User: What surface does this nanobody cover on its target, a transcriptional regulator from Microbacteriaceae?

Advisor: A patch of helices, strands and loops, mixing hydrophobic and charged side chains. All structures here, and all verdicts on whether binding rises, falls or holds, are computed rather than measured.

User: I number both chains sequentially, without an antibody scheme.

The target is: MAEAAFDELIHAPARLRICGILRRVDQIDFTVLRDTLGIADASLSKHLRALADTGYVSSRKASSAGRTDRRQLTWLTLTPTGRRAFDGHVAALAEIAGEASPQGEAPTGASISAGPVP

The starting nanobody is: QVQLVESGGGSVQAGGSLRLSCAASGYDGIWDYNAWFRQAPGKGDERVAVIMGTVQQANYADSVKGRFTISQDNAKNTVYLQMNSLKPEDTALYYCASYPRPPAHVREWNWGQGTQVTVSS

Here is the predicted structure of the unmutated complex.
């Protein structure tokens, strides 16, 4: 259960989308995230730096998983702090929407369960 | 336990097409990543295409963009690589890899053995 706490850093449209994607996966490499968002490398890098500076996102360089080629990919993860901040932000948005309208539907960027069974 | 088996490789003339399949067994869950790699003589492995089903996004190496298409059939646990407009430089051993989605806590890549594609001029 997340305590509602509006987060201005996460609320920027691109960073909201970044956090929403990272919340749904175990990890994602930079190129797949970039293509999912449809933005330029420099733009994604800037947003990731801002999120990393606050401790919400971590990155690591790791192999491409190829059998012989160990070229490095940049892998991105939402940290436990970032996960809590994102969930709190979503809760704050839900409170705003509930206060403005009784039509409470889950925001489309809300939790995607990676539940134990598909 | 998890096994990936490729098929569809072979010899084809330049300009031709092939469709590779990668069938998975031993895992009933959803994959976070399904990818095709290739290893050409004199080069290291190259990630040719990847599809991340959770976000429904495909990504391609520049060398194959516009010619290759990755897709997946979750009901059959099978990933496909449609290769059109093949060139001699596409000659390689093609192999698939898959990375499982949580709650599968063994978070490691699973590899196939590979299928040879040979493109002659």
């Amino acid at each position: 259960m997340a305590e509602a706490a509006f987060d201005e850093l996460i609320h920027a449209p691109a960073r909201l989308r970044i956090c929403g994607i990272l919340r749904r996966v175990d990890q994602i490499d930079f190129t797949v995230l970039r293509d999912t968002l449809g933005i330029a490398d420099a733009s994604l890098s800037k947003h990731l730096r801002a999120l990393a500076d606050t401790g919400y996102v971590s990155s690591r360089k790791a192999s491409s998983a190829g059998r012989t080629d160990r070229r490095q990919l940049t892998w991105l993860t939402l940290t436990p702090t970032g996960r809590r901040a994102f969930d709190g932000h979503v809760a704050a948005l839900a409170e705003i929407a509930g206060e403005a309208s009784p039509q409470g539907e889950a925001p489309t960027g809300a939790s995607i369960s990676a539940g134990p069974v598909p | 336990q998890v096994q990936l088996v490729e098929s569809g490789g072979g010899s084809v003339q330049a300009g031709g097409s092939l469709r590779l399949s990668c069938a998975a067994s031993g895992y009933d869950g959803i994959w976070d990543y399904n990818a095709w790699f290739r290893q050409a003589p004199g080069k290291g492995d190259e990630r040719v295409a990847v599809i991340m089903g959770t976000v429904q996004q495909a990504n391609y190496a520049d060398s194959v963009k516009g010619r290759f298409t990755i897709s997946q059939d979750n009901a059959k646990n099978t990933v496909y690589l449609q290769m059109n407009s093949l060139k001699p430089e596409d000659t390689a051993l093609y192999y698939c890899a898959s990375y499982p989605r949580p709650p599968a806590h063994v978070r490691e890549w699973n590899w196939g053995q590979g299928t040879q594609v040979t493109v002659s001029s």

The first step is Thr54Ser/Val106Pro, in the nanobody's CDR2 and CDR3. With no reliable starting pose, their contacts are unknown. How is predicted binding affected?

Advisor: It goes up, and this becomes the baseline. Ser54 grazes target Arg24 and Val25, while Pro106 has no lasting contact. These contacts explain little, though proline may stiffen CDR3.

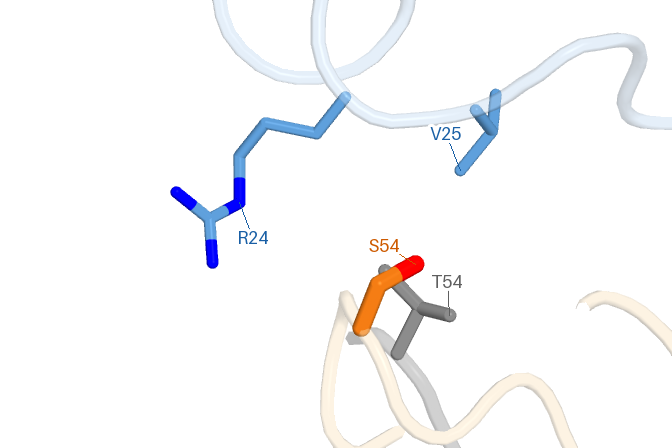
Thr54Ser by target Arg24 and Val25, with the old side chain gray, the new one orange and the target blue. Dashes in these pictures mark polar contacts in a single prediction; some don't hold up in repeat predictions, and the text doesn't count them.

User: CDR1's Asp32 touches target Val25 and hydrogen-bonds to the Asp26 backbone; CDR3's Pro102 rests on target Asp26. Should Asp32His/Pro102Leu go into affinity maturation?

Advisor: No; predicted binding drops sharply. No reliable pose emerges, perhaps because a hydrogen bond and a loop restraint go together.

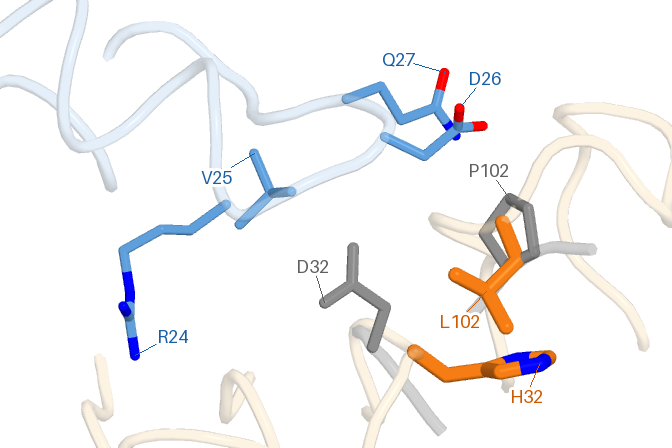
Asp32His/Pro102Leu overlaid near target Val25 and Asp26.

User: In CDR3, Tyr99 hydrogen-bonds to target Asp26 and touches Gln27, while Trp109 lies against target Ala65 and Trp75. Is Tyr99His/Trp109Lys predicted to bind more strongly or weakly?

Advisor: Much more weakly, and the pose becomes uncertain. Lysine probably replaces a broad aromatic surface poorly.

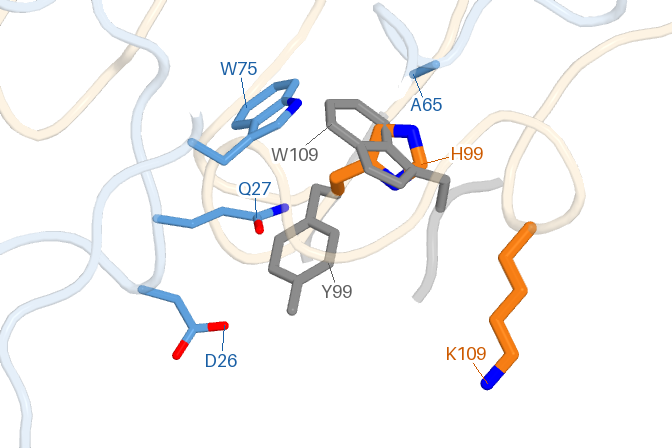
Tyr99His/Trp109Lys overlaid near target Asp26, Gln27, Ala65 and Trp75.

User: Tyr99Leu/Arg107Pro changes that tyrosine and a CDR3 arginine salt-bridged to target Asp26. What happens to computed binding?

Advisor: It rises greatly, giving a new baseline. Leu99 meets target Trp75, and Pro107 sits against target Gln27 and Trp75, with a backbone hydrogen bond to Ser63. The pose shifts: nanobody Tyr33 gains target Ile28 and Pro103 gains Asp26, while Asp32 loses its hydrogen bond. Burying the target's tryptophan plausibly outweighs the lost polar contacts, though neither swap is tested alone.

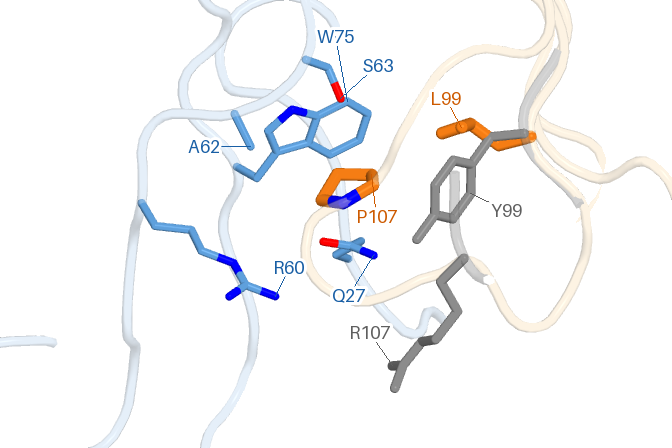
Tyr99Leu/Arg107Pro overlaid near target Gln27, Ser63 and Trp75.

User: Ser54 skims target Arg24 and Val25, and CDR3's Pro103 touches target Asp26 and Gln27. Is Ser54Gln/Pro103Phe worth keeping?

Advisor: No; it seems to undermine modelled binding badly. Gln54 still only skims, Phe103 finds no stable partner, and nanobody Asn59 and Trp109 lose hydrogen bonds to the target backbone. Proline may have been shaping the loop.

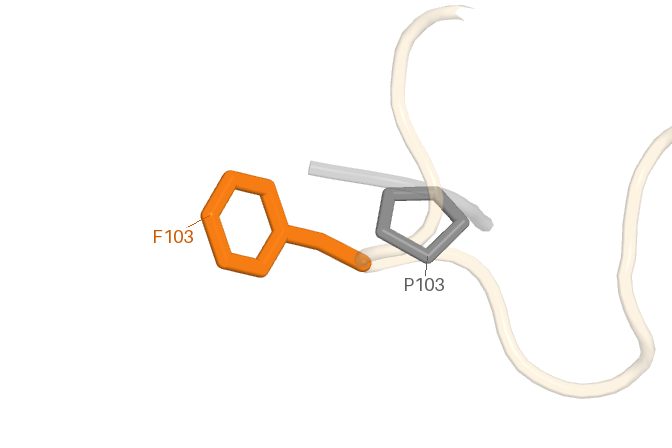
Pro103Phe, with no target residue close enough to draw.

User: Val55Tyr/Pro103Thr replaces that proline and a CDR2 valine brushing target Arg24 and Val25. Stronger or weaker in the prediction?

Advisor: Far weaker. Tyr55 packs against target Ile21, Arg24 and Val25 and hydrogen-bonds to the Gly20 and Ile21 backbone. But Thr103 makes no steady contact, and Pro107 leaves target Trp75. Gains in CDR2 apparently cannot offset a disturbed CDR3.

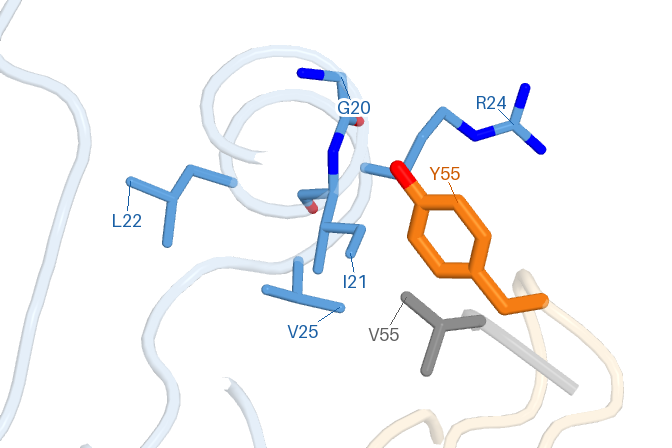
Val55Tyr by target Gly20, Ile21, Arg24 and Val25.

User: CDR2's Met52 lies on target Val25 and Ile28. Trp109 now touches target Leu73 and Trp75 and hydrogen-bonds to the Ser64 backbone. How does Met52Trp/Trp109Leu affect expected binding?

Advisor: It falls steeply, leaving no dependable pose. Tryptophan may crowd position 52, and leucine lacks the ring and hydrogen-bond donor at 109.

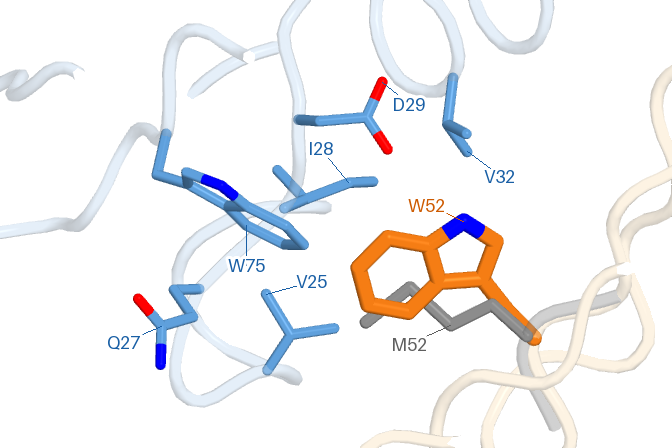
Met52Trp overlaid near target Val25, Ile28 and Val32.

User: CDR2's Gln57 touches target Thr36, and CDR3's Ala104 hydrogen-bonds through its backbone to target Gln27. Should Gln57His/Ala104Asn go forward?

Advisor: No; predicted binding is much worse. His57 still touches Thr36, but Asn104 loses the hydrogen bond, suggesting the CDR3 tip is sensitive to change.

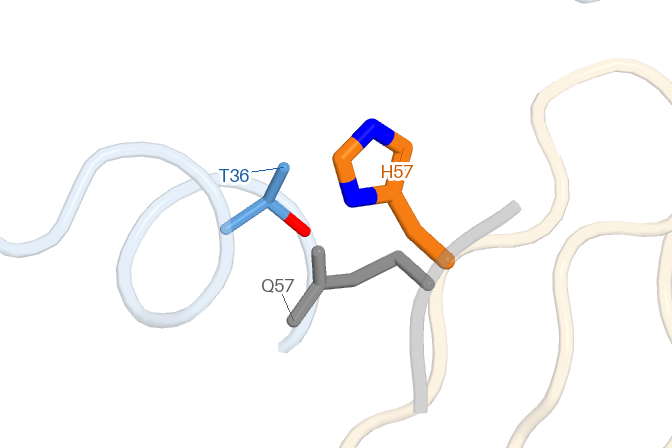
Gln57His by target Thr36.

User: Ser54Tyr/Asn59Leu changes the lightly touching serine and a CDR2 asparagine that contacts target Asp35 and hydrogen-bonds to the Val32 backbone. Stronger or weaker, as modelled?

Advisor: Much weaker, with no settled pose. Leucine's side chain cannot hydrogen-bond, and tyrosine may fit poorly at 54.

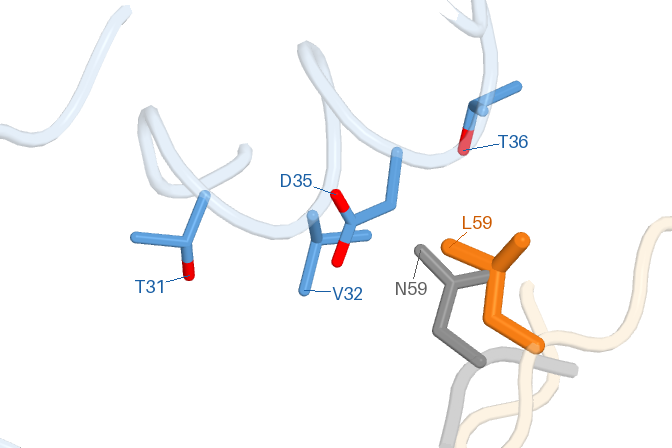
Asn59Leu by target Val32, Asp35 and Thr36.

User: Val55Trp/Pro107Met replaces the valine skirting target Arg24 and Val25 and the proline against target Gln27 and Trp75. What does predicted binding do?

Advisor: It goes far down, and the pose is unresolved. Flexible methionine may release a useful bend, or tryptophan may be too bulky.

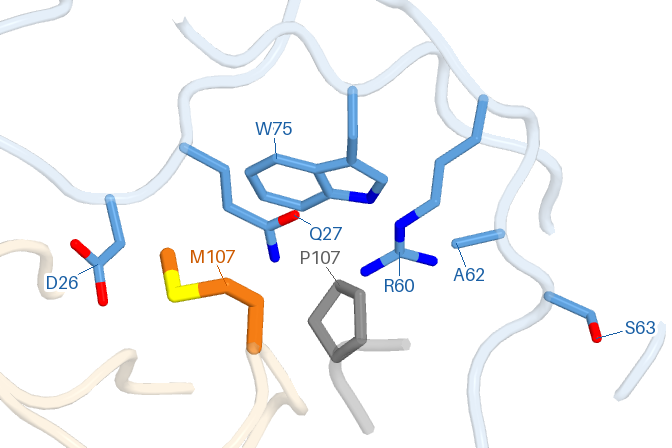
Pro107Met by target Gln27, Ser63 and Trp75.

User: CDR1's Tyr33 packs against target Ile28 and Trp75 and hydrogen-bonds to Asp29's side chain and backbone. Pro106 grazes target Arg60 and Ala62. Does Tyr33Gln/Pro106Met merit inclusion?

Advisor: No; it seems to weaken computed binding greatly. Gln33 makes just a hydrogen bond to the target's Gln27 backbone, Met106 remains peripheral, and Trp109 loses its hydrogen bond. The missing tyrosine ring is the likelier cause.

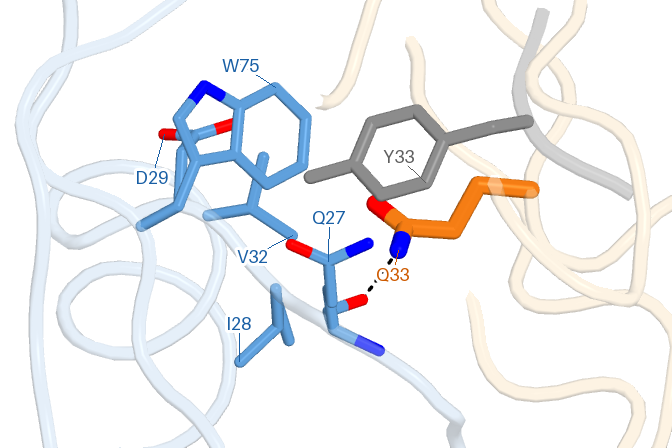
Tyr33Gln by target Gln27, Ile28, Asp29 and Trp75.

User: Ser54Gly/Pro107Phe revisits the serine near target Arg24 and the proline on target Trp75. Is the prediction stronger or weaker?

Advisor: Far weaker. Gly54 gains a backbone hydrogen bond to target Arg24, and Phe107 touches target Gln27, Ala62 and Trp75. However, backbone bonds to target Ser63 and Ser64 disappear, so proline's geometry may matter more than a larger ring.

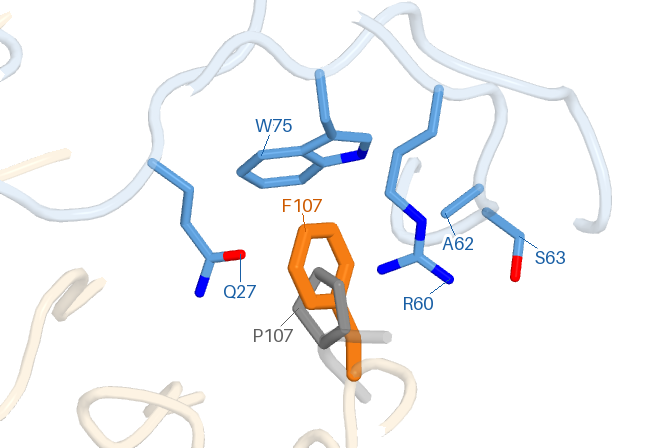
Pro107Phe by target Gln27, Ala62, Ser63 and Trp75.

User: Tyr33Phe/Leu99Phe changes two residues touching target Trp75. How does modelled binding respond?

Advisor: It drops heavily, without a trustworthy pose. Phe33 lacks the hydroxyl to bond with target Asp29, and Phe99 may crowd the tryptophan.

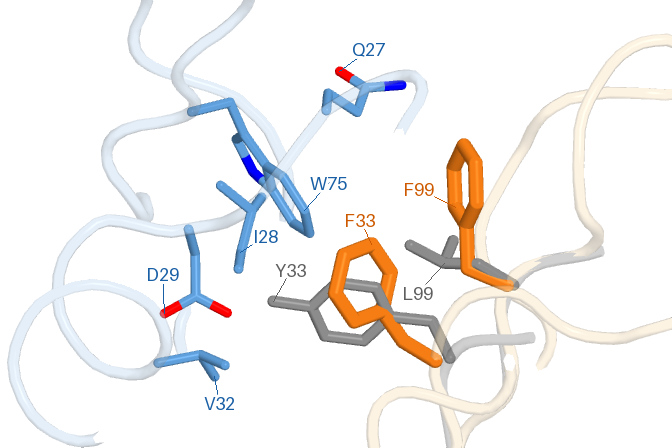
Tyr33Phe/Leu99Phe overlaid near target Ile28, Asp29 and Trp75.

User: Tyr33 and Met52 both contact target Ile28. Should Tyr33Gln/Met52Gly be adopted?

Advisor: No; expected binding is far poorer. No clear pose forms, plausibly because both swaps strip hydrophobic cover from Ile28.

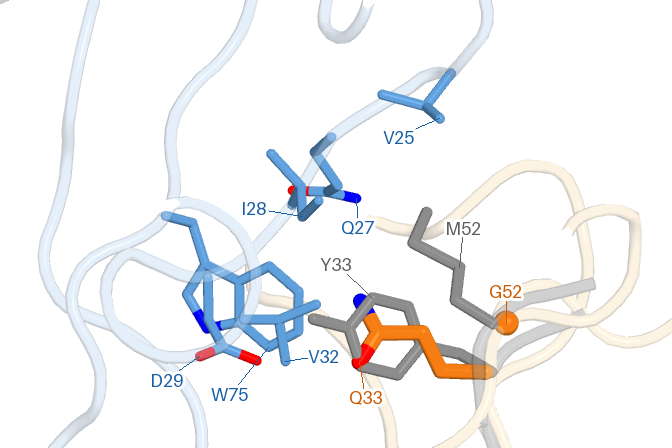
Tyr33Gln/Met52Gly overlaid near target Val25, Ile28 and Asp29.

User: Met52Ile/Gln57Ile replaces the methionine on target Val25 and Ile28 and the glutamine on target Thr36. Stronger or weaker, by prediction?

Advisor: Much stronger, and it becomes the baseline. Ile52 keeps Ile28 and Ile57 keeps Thr36. Nanobody Phe37 gains target Ala65 and Pro106 gains Ala62, though Asn59 loses its bond to the Val32 backbone. The contacts only partly explain this; branched side chains may stiffen CDR2 and seat it better.

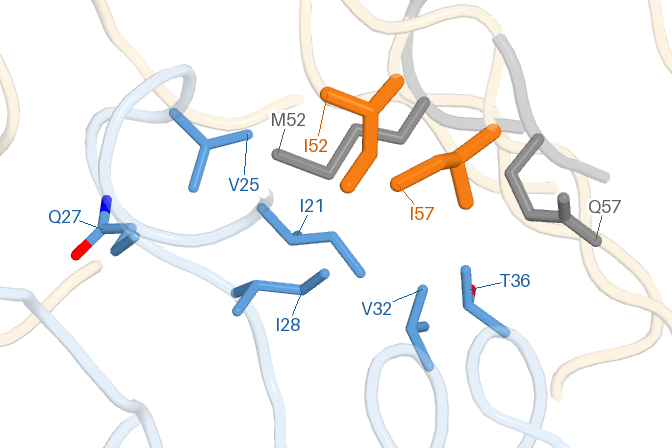
Met52Ile/Gln57Ile by target Val25, Ile28 and Thr36.

User: Tyr33Asp/Leu99Ile again alters the pair against target Trp75. What becomes of computed binding?

Advisor: It declines sharply. Asp33 only brushes Trp75, and Ile99 has no consistent contact. Target Asp29 may repel the aspartate, and isoleucine branches differently from leucine.

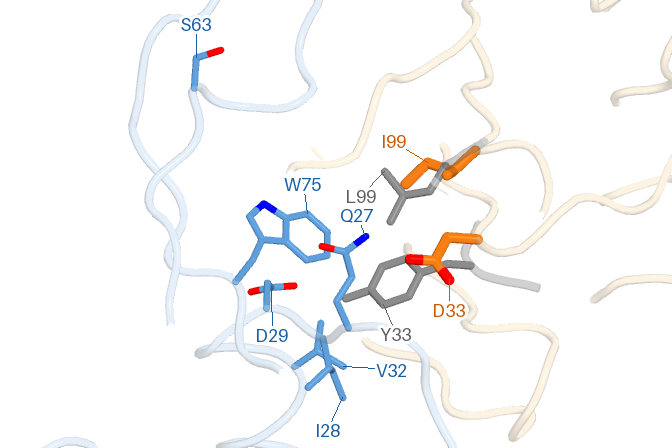
Tyr33Asp/Leu99Ile by target Ile28, Asp29 and Trp75.

User: Tyr33Leu/Arg101Tyr replaces the tyrosine bonded to target Asp29 and a CDR3 arginine salt-bridged to target Asp26. Should it be included?

Advisor: No; predicted binding suffers greatly. The pose is uncertain, possibly because both target aspartates lose their partners.

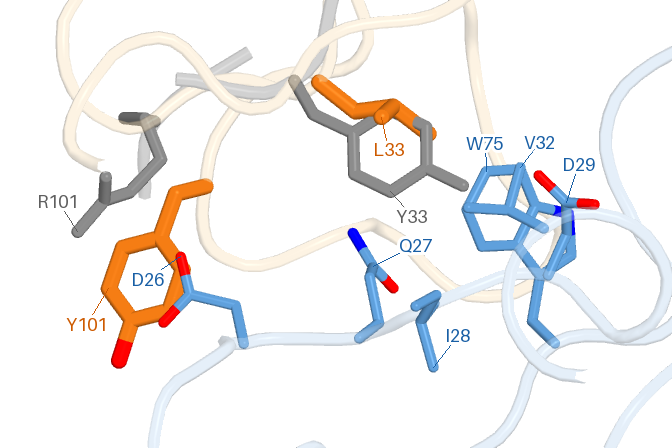
Tyr33Leu/Arg101Tyr overlaid near target Asp26, Asp29 and Trp75.

User: Which design comes out best?

Advisor: The one carrying Met52Ile/Thr54Ser/Gln57Ile/Tyr99Leu/Val106Pro/Arg107Pro, with a confidently modelled interface and far better predicted binding than the start.

Its sequence is: QVQLVESGGGSVQAGGSLRLSCAASGYDGIWDYNAWFRQAPGKGDERVAVIIGSVQIANYADSVKGRFTISQDNAKNTVYLQMNSLKPEDTALYYCASLPRPPAHPPEWNWGQGTQVTVSS

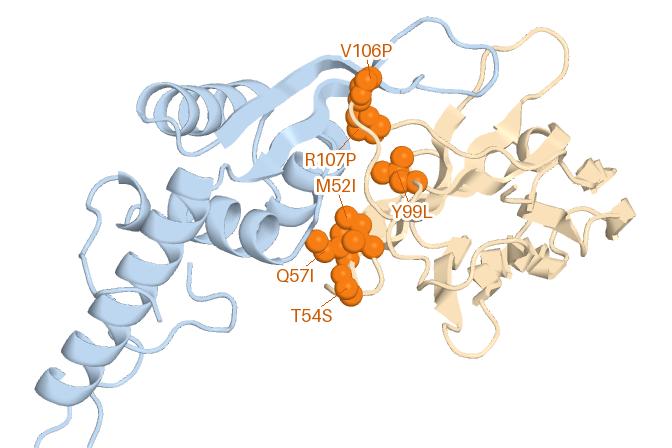
The final complex, with the target pale blue, the nanobody pale orange and changed side chains as orange spheres.

User: What does this target want from a binder?

Advisor: The predictions favor enclosing target Trp75 with nanobody Tyr33, Leu99, Pro107 and Trp109. Tyrosine suits position 33 by offering both a ring for target Ile28 and a hydroxyl for Asp29. They also favor isoleucines at 52 and 57, against target Ile28 and Thr36, and a positive Arg101 opposite target Asp26.

The framework contributes too, although no swap probes it: nanobody Arg47 pairs with target Asp29, while Phe37, Gln39, Asp45, Tyr95 and Trp111 engage the target loop from Ala65 to Thr68.

The predictions discourage replacing Tyr33, Trp109 or the prolines at 102, 103 and 107, and adding aromatic bulk at 52, 54 or 55. Since every step pairs two swaps, these single-position preferences remain inferences.